The target is the FlgN protein from Bacteroidota.

Target sequence: MTKTLYDTGLETELQELYIQVTHWLQDISFLESETLFFRKGIDSYLPEATPPTDKSRFLLMINGQEKQLEALKIKISEFLTLIEPYISDLKKEMNFRLLEQYNNLQTELQELFADVRSTKKELFRYTKSTLSPANAIL

Starting binder sequence: MDELVEKVKEALRNNPEEVAELLKGRTPEEIFIVMLAVDDPDDIEYLAKHGFPEYYEFYKKAKKSR

The predicted pose of the binder on its target:
């Protein structure tokens, strides 16, 4: 039987939502690569004389971000499992609690992006200052 | 370093093939700073390929557009 325009719109919206959530796992992988890169740089490329408290501050931020990324990855994976029946069985009705969960996950991811970017900017300024001016004598 | 960062950013926009030459002879610390200055995931992946190959595979897997 022919579906109504309303029913077709709901199917498209659910598919778009599912596709977006699968892309969030790629976003998490990107952020994990960034935090791994930061940690390697702190361990390998800061000067040996770098104050331990400065290193500890950066590592504390990175440790927190890595924990948040792992927790969010689990939440996203569980959410994908939760919404799969709505994609595979068109007669199963989506509820607004699922849309609220989607929005909450999206907000968590956006906040993690901002946190990682903020750490990246701080590390950029810090590391650049340790090299320049390298040979200035006061 | 500001000059190197700006040259690398310009090359990423206009002549990506120049990136390898710009990074040639740079210390790992300098390349690390250049990588920290770039935000676009595609540009970061390209830089990793030429500056930090061990991390290139992680960024490549994370690429959203495929």
């Amino acid at each position: 039987m022919t579906k109504t325009l309303y029913d077709t719109g709901l199917e498209t919206e659910l598919q778009e939502l599912y596709i977006q959530v699968t892309h969030w796992l790629q976003d998490i992988s990107f952020l994990e690569s960034e935090t791994l890169f930061f940690r390697k740089g702190i361990d390998s490329y800061l000067p040996e004389a770098t104050p331990p408290t400065d290193k500890s501050r950066f590592l504390l931020m990175i440790n927190g971000q890595e924990k948040q990324l792992e927790a969010l990855k689990i939440k996203i994976s569980e959410f994908l499992t939760l919404i799969e029946p709505y994609i595979s069985d068109l007669k199963k009705e989506m509820n607004f609690r699922l849309l609220e969960q989607y929005n909450n996950l999206q907000t968590e991811l956006q906040e993690l992006f901002a946190d990682v970017r903020s750490t990246k900017k701080e590390l950029f300024r810090y590391t650049k200052s340790t090299l320049s001016p390298a040979n200035a004598i006061l | 370093m500001d000059e190197l960062v700006e040259k690398v950013k310009e090359a990423l926009r206009n002549n990506p093939e120049e990136v390898a030459e710009l990074l040639k002879g740079r210390t790992p610390e300098e390349i690390f700073i250049v990588m920290l200055a770039v935000d676009d995931p595609d540009d970061i992946e390209y830089l990793a390929k030429h500056g930090f190959p061990e991390y290139y595979e992680f960024y490549k897997k994370a690429k959203k557009s495929r």

All structures and binding outcomes described here are computed predictions rather than measurements.

## Design 1: F32V/L36V

Both mutations shorten side chains on binder helix 3. In the starting binder, the first parent, Phe32 and Leu36 share target Phe37 and Leu123. Phe32 also meets target Gly41, Tyr45 and Thr127, and Leu36 meets Phe38 and Phe124. The modelled interaction becomes much weaker. No reliable pose emerges, probably because valine is too short to fill this hydrophobic surface and is less suited to a helix.

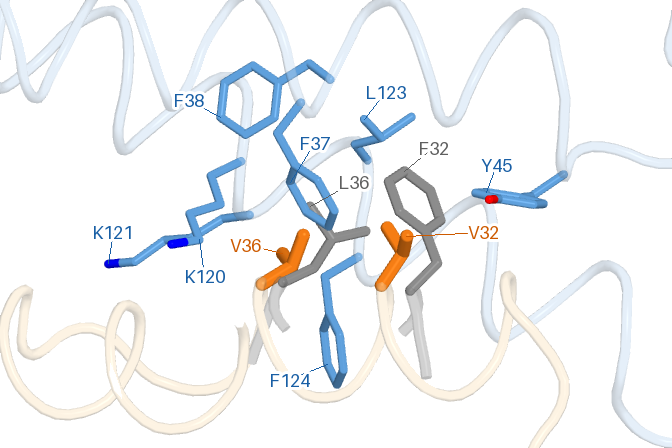
F32V/L36V laid onto the parent's pose, with old side chains gray, new ones orange and target residues, including Phe37, Tyr45 and Phe124, blue. Only one of the repeated predictions is pictured each time, with dashes for its possible hydrogen bonds; some don't hold up in repeat predictions, and the text doesn't count them.

## Design 2: I33Y/V38F

Aromatic rings replace helix 3 residue Ile33, which lies against target Phe124, Thr127, Lys128 and Leu131, and loop residue Val38, whose backbone hydrogen-bonds to target Lys120. The predicted interaction weakens. Both positions keep their partners, while binder Leu36 gains target Lys120 and binder Phe32 loses Thr127, suggesting that the added bulk disturbs neighbouring packing.

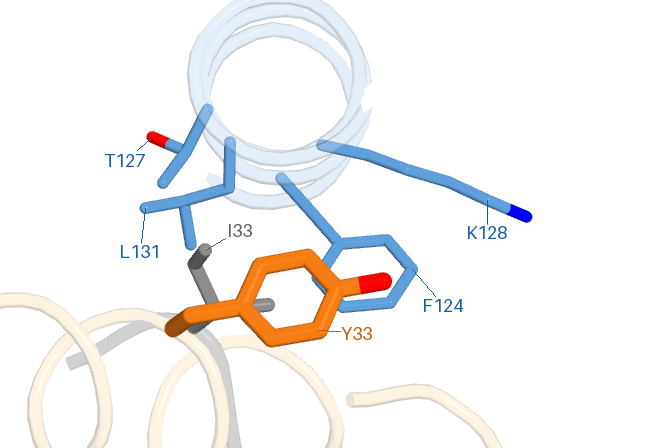
I33Y beside target Phe124, Thr127, Lys128 and Leu131.

## Design 3: M35Y/V38W

Met35, on helix 3, rests on target Phe37, and Val38 supplies the backbone hydrogen bond to target Lys120. Making both aromatic gives a much weaker modelled interaction. The binder cannot be placed with confidence, perhaps because one or both rigid rings lack room.

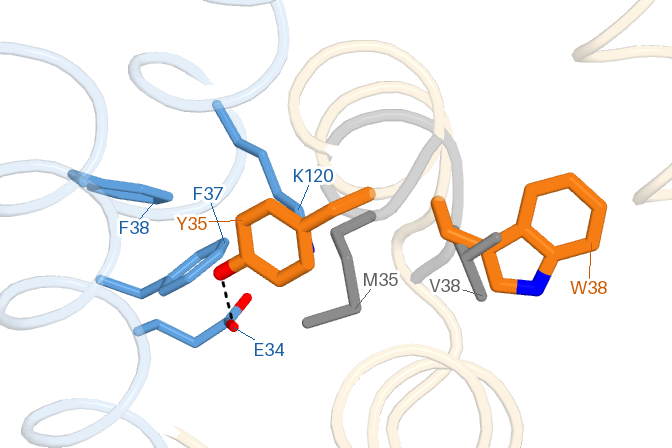
M35Y/V38W with target Glu34, Phe37, Phe38 and Lys120.

## Design 4: D2Y/F32I

Asp2, on helix 1, forms a salt bridge with target Lys128, while Phe32 spans the target surface from Phe37 to Thr127. The interaction is predicted to be far weaker. Tyr2 touches target Lys128 but cannot pair with its charge, and Ile32 retains only target Phe37 and Tyr45. Either loss could be responsible, although design 1 also fits a need for the phenyl ring's reach.

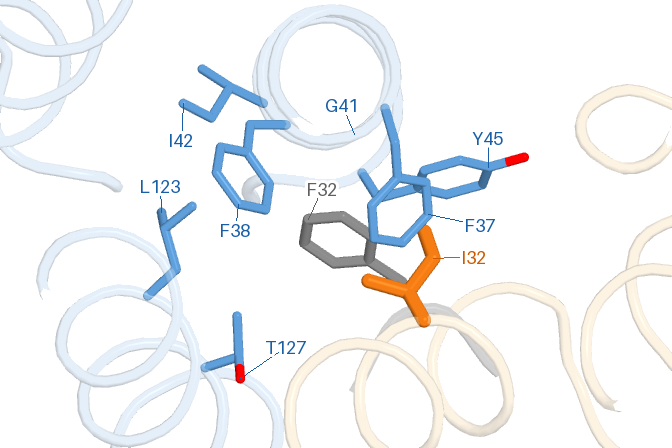
F32I among target Phe37, Gly41, Tyr45, Leu123 and Thr127.

## Design 5: D39E/A62Q

This design lengthens loop residue Asp39, salt-bridged to target Arg117, and helix 5 residue Ala62, which touches target Ser29. The modelled interaction is essentially unchanged, and the parent is retained. Glu39 preserves the salt bridge and Gln62 the serine contact, which may explain the tolerance despite some rearranged contacts at binder Phe32 and Phe58.

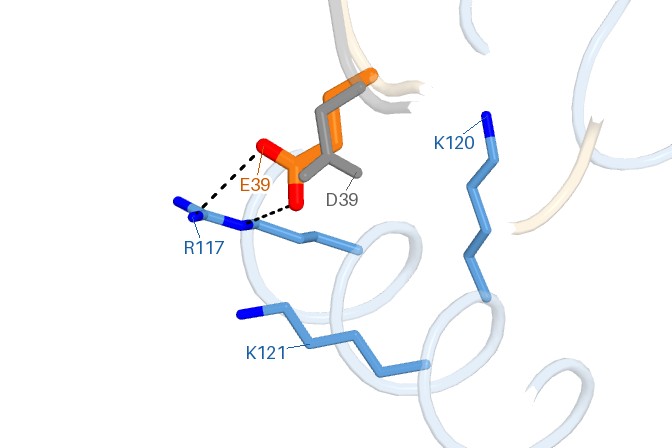
D39E near target Arg117, Lys120 and Lys121.

## Design 6: L36W/D39E

The mutation opposite target Arg117 recurs, now with tryptophan replacing Leu36 amid target Phe37, Phe38, Leu123 and Phe124. The predicted interaction weakens sharply, leaving no dependable pose. Since Glu39 is tolerated in design 5, the likelier cause is an indole too large for the leucine's site.

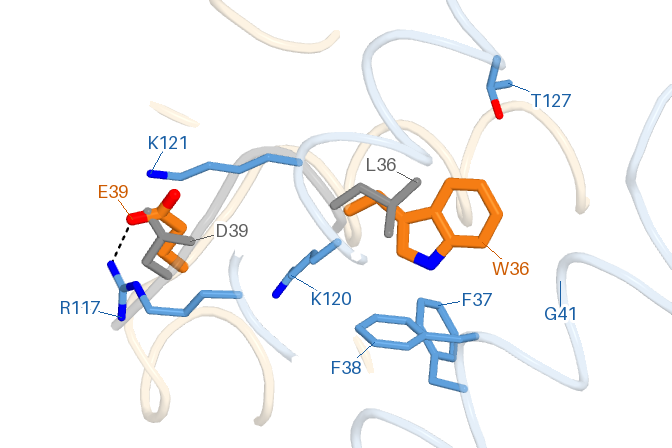
L36W/D39E with target Phe37, Phe38, Arg117 and Lys120.

## Design 7: E29T/F58L

Glu29, on helix 3, lies against target Tyr45 and Leu131. Phe58, on helix 5, touches target Leu36 and hydrogen-bonds through its backbone to target Ser33. With both replaced, the modelled interaction gets stronger, and this design becomes the parent. Thr29 hydrogen-bonds to the backbone of target Tyr45, and Leu58 sits against target Ser33 and Leu36. The new bond may anchor helix 3, but the two mutations' contributions cannot be separated.

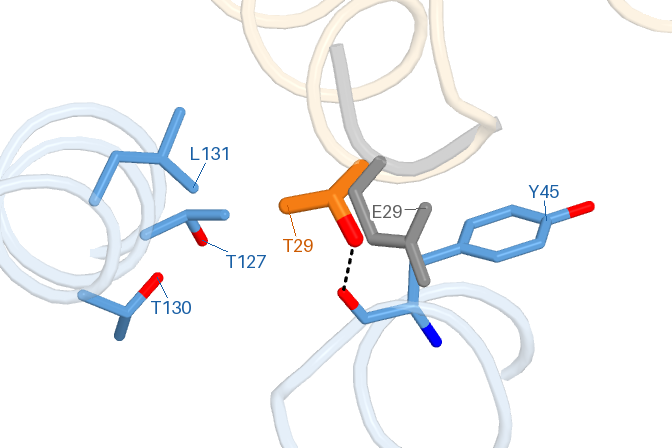
E29T beside target Tyr45, Thr127, Thr130 and Leu131.

## Design 8: E30L/M35K

On helix 3, leucine replaces Glu30, which only grazes target Leu131, and lysine replaces Met35, which contacts target Phe37. The result is a far weaker predicted interaction, without a trustworthy pose. Placing a charge against the hydrophobic ring may be costly, though an effect of Leu30 cannot be excluded.

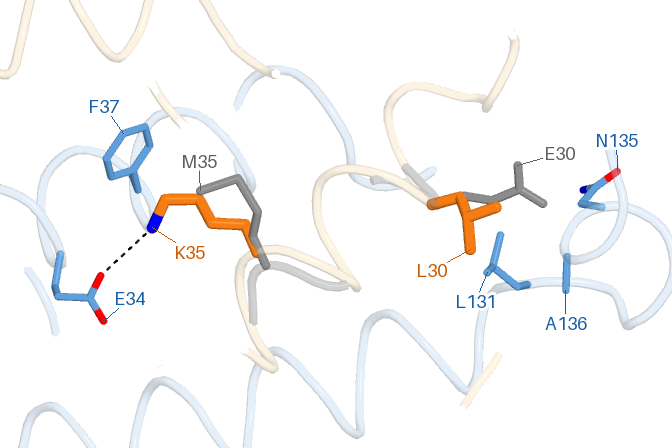
E30L/M35K with target Glu34, Phe37 and Leu131.

## Design 9: P28M/T29W

Both of these helix 3 residues engage target Tyr45, Pro28 by packing and Thr29 by its hydrogen bond. The modelled interaction weakens greatly. Met28 keeps its contact, and Trp29 spreads over target Tyr45, Leu46, Pro47, Thr127 and Leu131, but the hydrogen bond disappears and binder Ile33 loses target Lys128. Wider coverage apparently cannot make up for these losses, or for removing a proline that may shape the start of the helix.

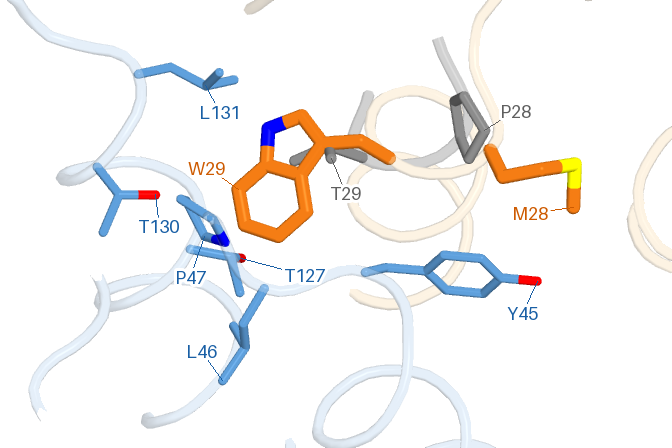
P28M/T29W near target Tyr45, Leu46, Pro47 and Leu131.

## Design 10: I44E/E54F

Ile44, on helix 4, rests against target Phe30, whereas Glu54, on helix 5, only brushes target Lys40 and Tyr45. This pair of mutations makes the predicted interaction much weaker. The binder shifts, Glu44 finds no stable partner, and Phe54 merely skims target Gln20. Binder Phe52 and Leu58 also lose target Phe37 and Leu36, respectively. A carboxylate is probably a poor match for the Phe30 ring.

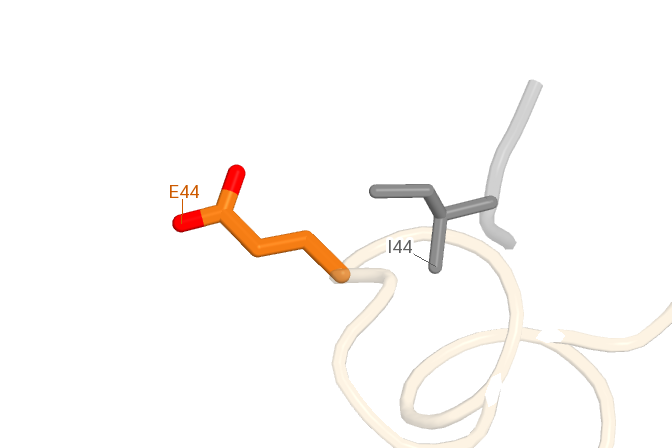
I44E, with the parent laid onto this design's pose.

## Design 11: V5L/I44V

These mutations enlarge helix 1 residue Val5, marginally in contact with target Phe124, and trim Ile44 opposite target Phe30. The modelled interaction stays about the same, so neither is carried forward. Leu5 now packs against Phe124 and Val44 still reaches Phe30, while binder Met1 loses target Leu131. Position 44 seems to accept a smaller hydrophobic residue.

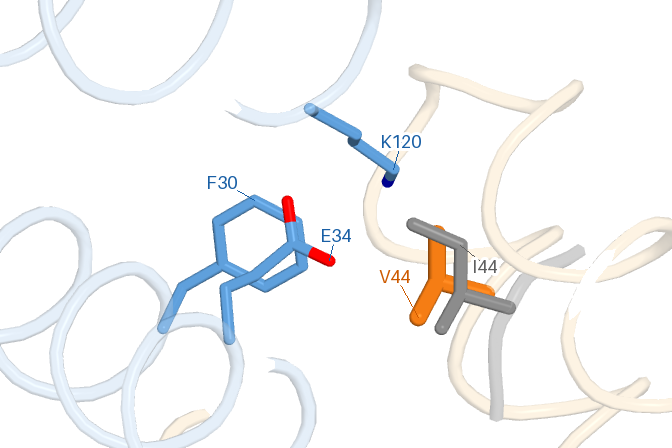
I44V with target Phe30, Glu34 and Lys120.

## Design 12: D2Q/I44N

Neutral amides replace Asp2, the charge partner of target Lys128, and Ile44, the hydrophobic partner of target Phe30. A much weaker interaction is predicted. Gln2 hardly reaches Lys128, and Asn44 leaves Phe30 for glancing contacts with target Glu34 and Lys120. These losses echo designs 4 and 10, and either or both could matter.

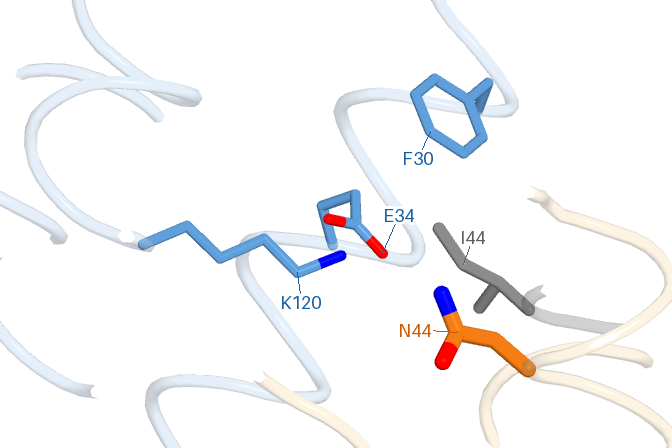
I44N with target Phe30, Glu34 and Lys120.

## Design 13: I33Y/A62Y

Tyrosine replaces both Ile33, on the target patch from Phe124 to Leu131, and Ala62, beside target Ser29. The modelled interaction gets weaker. Tyr33 keeps the same partners and Tyr62 adds target Glu32. Although contacts form around target Tyr45 to Pro47, binder Phe32 loses target Leu123 and Thr127, and binder Tyr59 loses its hydrogen bond to target Glu34. As in design 2, a ring at position 33 may displace its neighbour.

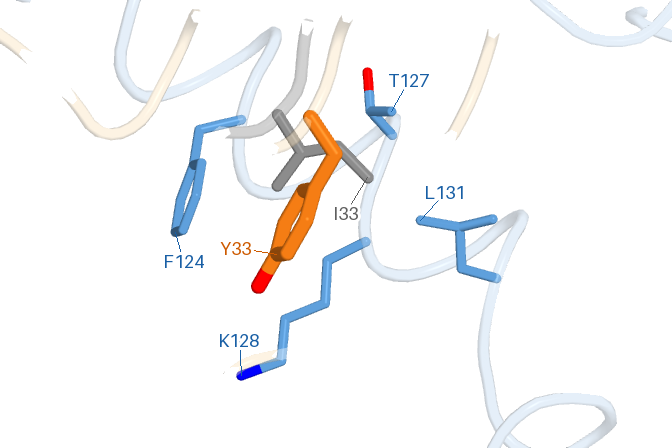
I33Y against target Phe124, Thr127, Lys128 and Leu131.

## Design 14: I33A/Y55F

Ile33, on that same patch, shrinks to alanine, and helix 5 residue Tyr55, which lies against target Phe37 and Lys40, loses its hydroxyl. The predicted interaction strengthens, making this design the parent. Ala33 retains target Phe124 and Thr127, and Phe55 keeps both partners. Binder Val5 and Glu30 settle against target Phe124 and Leu131, respectively, while binder Pro28 leaves Tyr45. Alanine may allow a closer approach, and phenylalanine may better suit a nonpolar site, but neither mutation is tested alone.

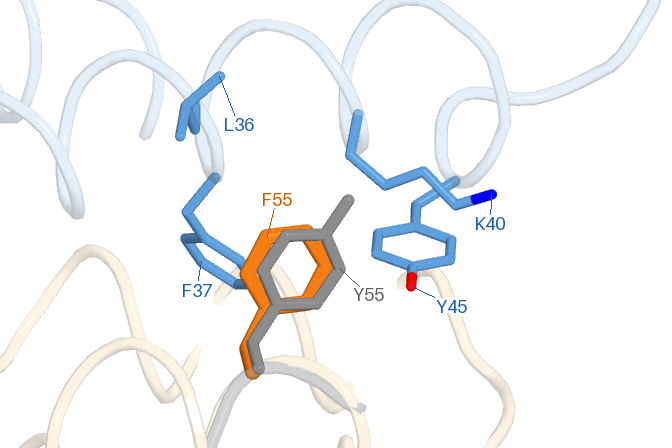
Y55F beside target Leu36, Phe37, Lys40 and Tyr45.

## Design 15: L36N/K63W

In the parent, Leu36 contacts target Phe38, Lys120, Leu123 and Phe124, while Lys63, on helix 5, has no persistent target contact. The mutations weaken the modelled interaction. Trp63 likewise finds no partner, and Asn36 gains target Phe37 but loses Phe38 and Leu123. A polar amide in this hydrophobic site is the more plausible cause.

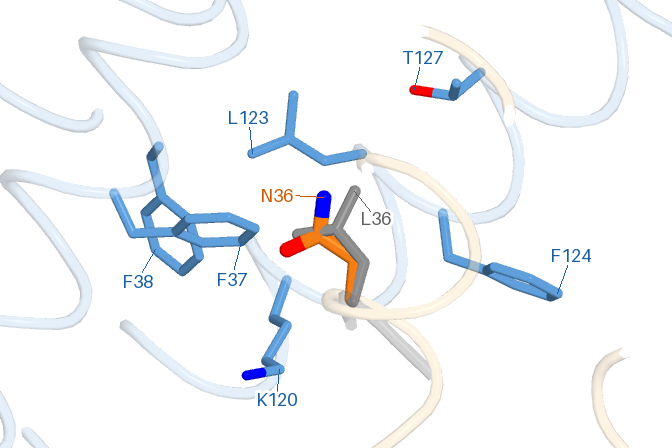
L36N among target Phe37, Phe38, Lys120, Leu123 and Phe124.

## Design 16: T29E/F55Y

The starting residues return in place of Thr29, which hydrogen-bonds to target Tyr45 and touches Leu131, and Phe55, which meets target Phe37 and Lys40. The predicted interaction becomes weaker. Glu29 touches Tyr45 without the hydrogen bond, Tyr55 keeps its partners, and binder Ala33 loses target Thr127. At least one of Thr29 and Phe55 therefore appears useful, with the contacts offering a clearer explanation for threonine.

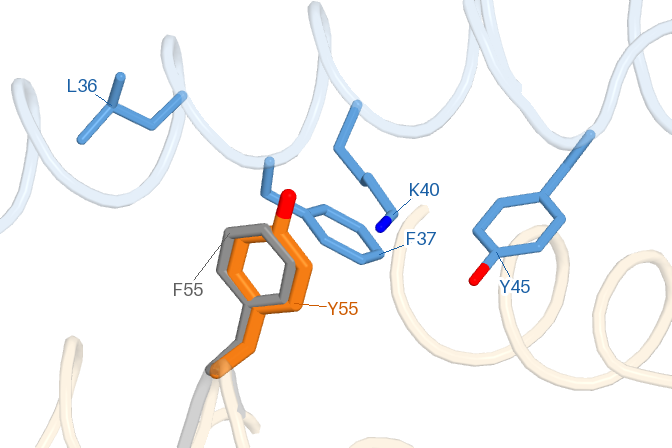
F55Y beside target Leu36, Phe37, Lys40 and Tyr45.

## What the predictions favor

The best binder overall is design 14, which carries E29T/I33A/Y55F/F58L and has a much stronger modelled interaction than the starting binder.

Final binder sequence: MDELVEKVKEALRNNPEEVAELLKGRTPTEIFAVMLAVDDPDDIEYLAKHGFPEFYELYKKAKKSR

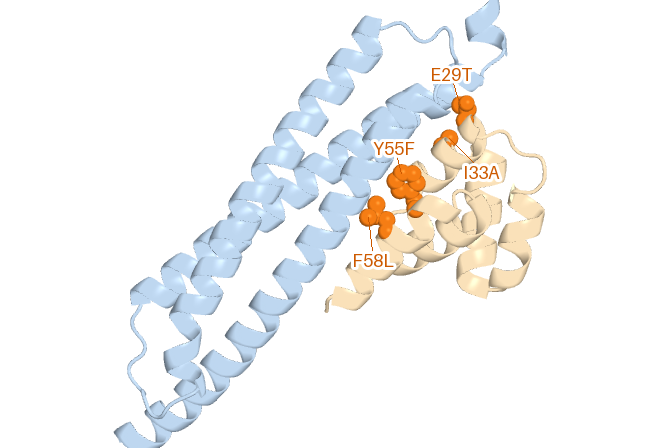
The final complex, with the target pale blue, the binder pale orange and the side chains changed by E29T/I33A/Y55F/F58L as orange spheres.

The predictions favor a closely fitted hydrophobic centre on binder helix 3, with Phe32, Met35 and Leu36 covering the target surface around Phe37, Phe38, Tyr45, Leu123 and Phe124. Alongside it, they favor threonine at position 29 to bond with the target backbone, a small residue at 33, and nonpolar Phe55 and Leu58, although these gains arise in pairs. Position 44 appears to need an aliphatic side chain, isoleucine or valine, against target Phe30. The best design also keeps acidic residues at 2 and 39, opposite target Lys128 and Arg117, and binder Tyr59 bonded to target Glu34.

The changes to avoid are those that accompany weaker predicted binding: shortening Phe32, making position 36 smaller, bulkier or polar, placing aromatic rings at 29, 33, 35 or 38, putting lysine at 35 or a polar residue at 44, and neutralising Asp2. On this target, the models appear to reward fit and matched chemistry more than added bulk.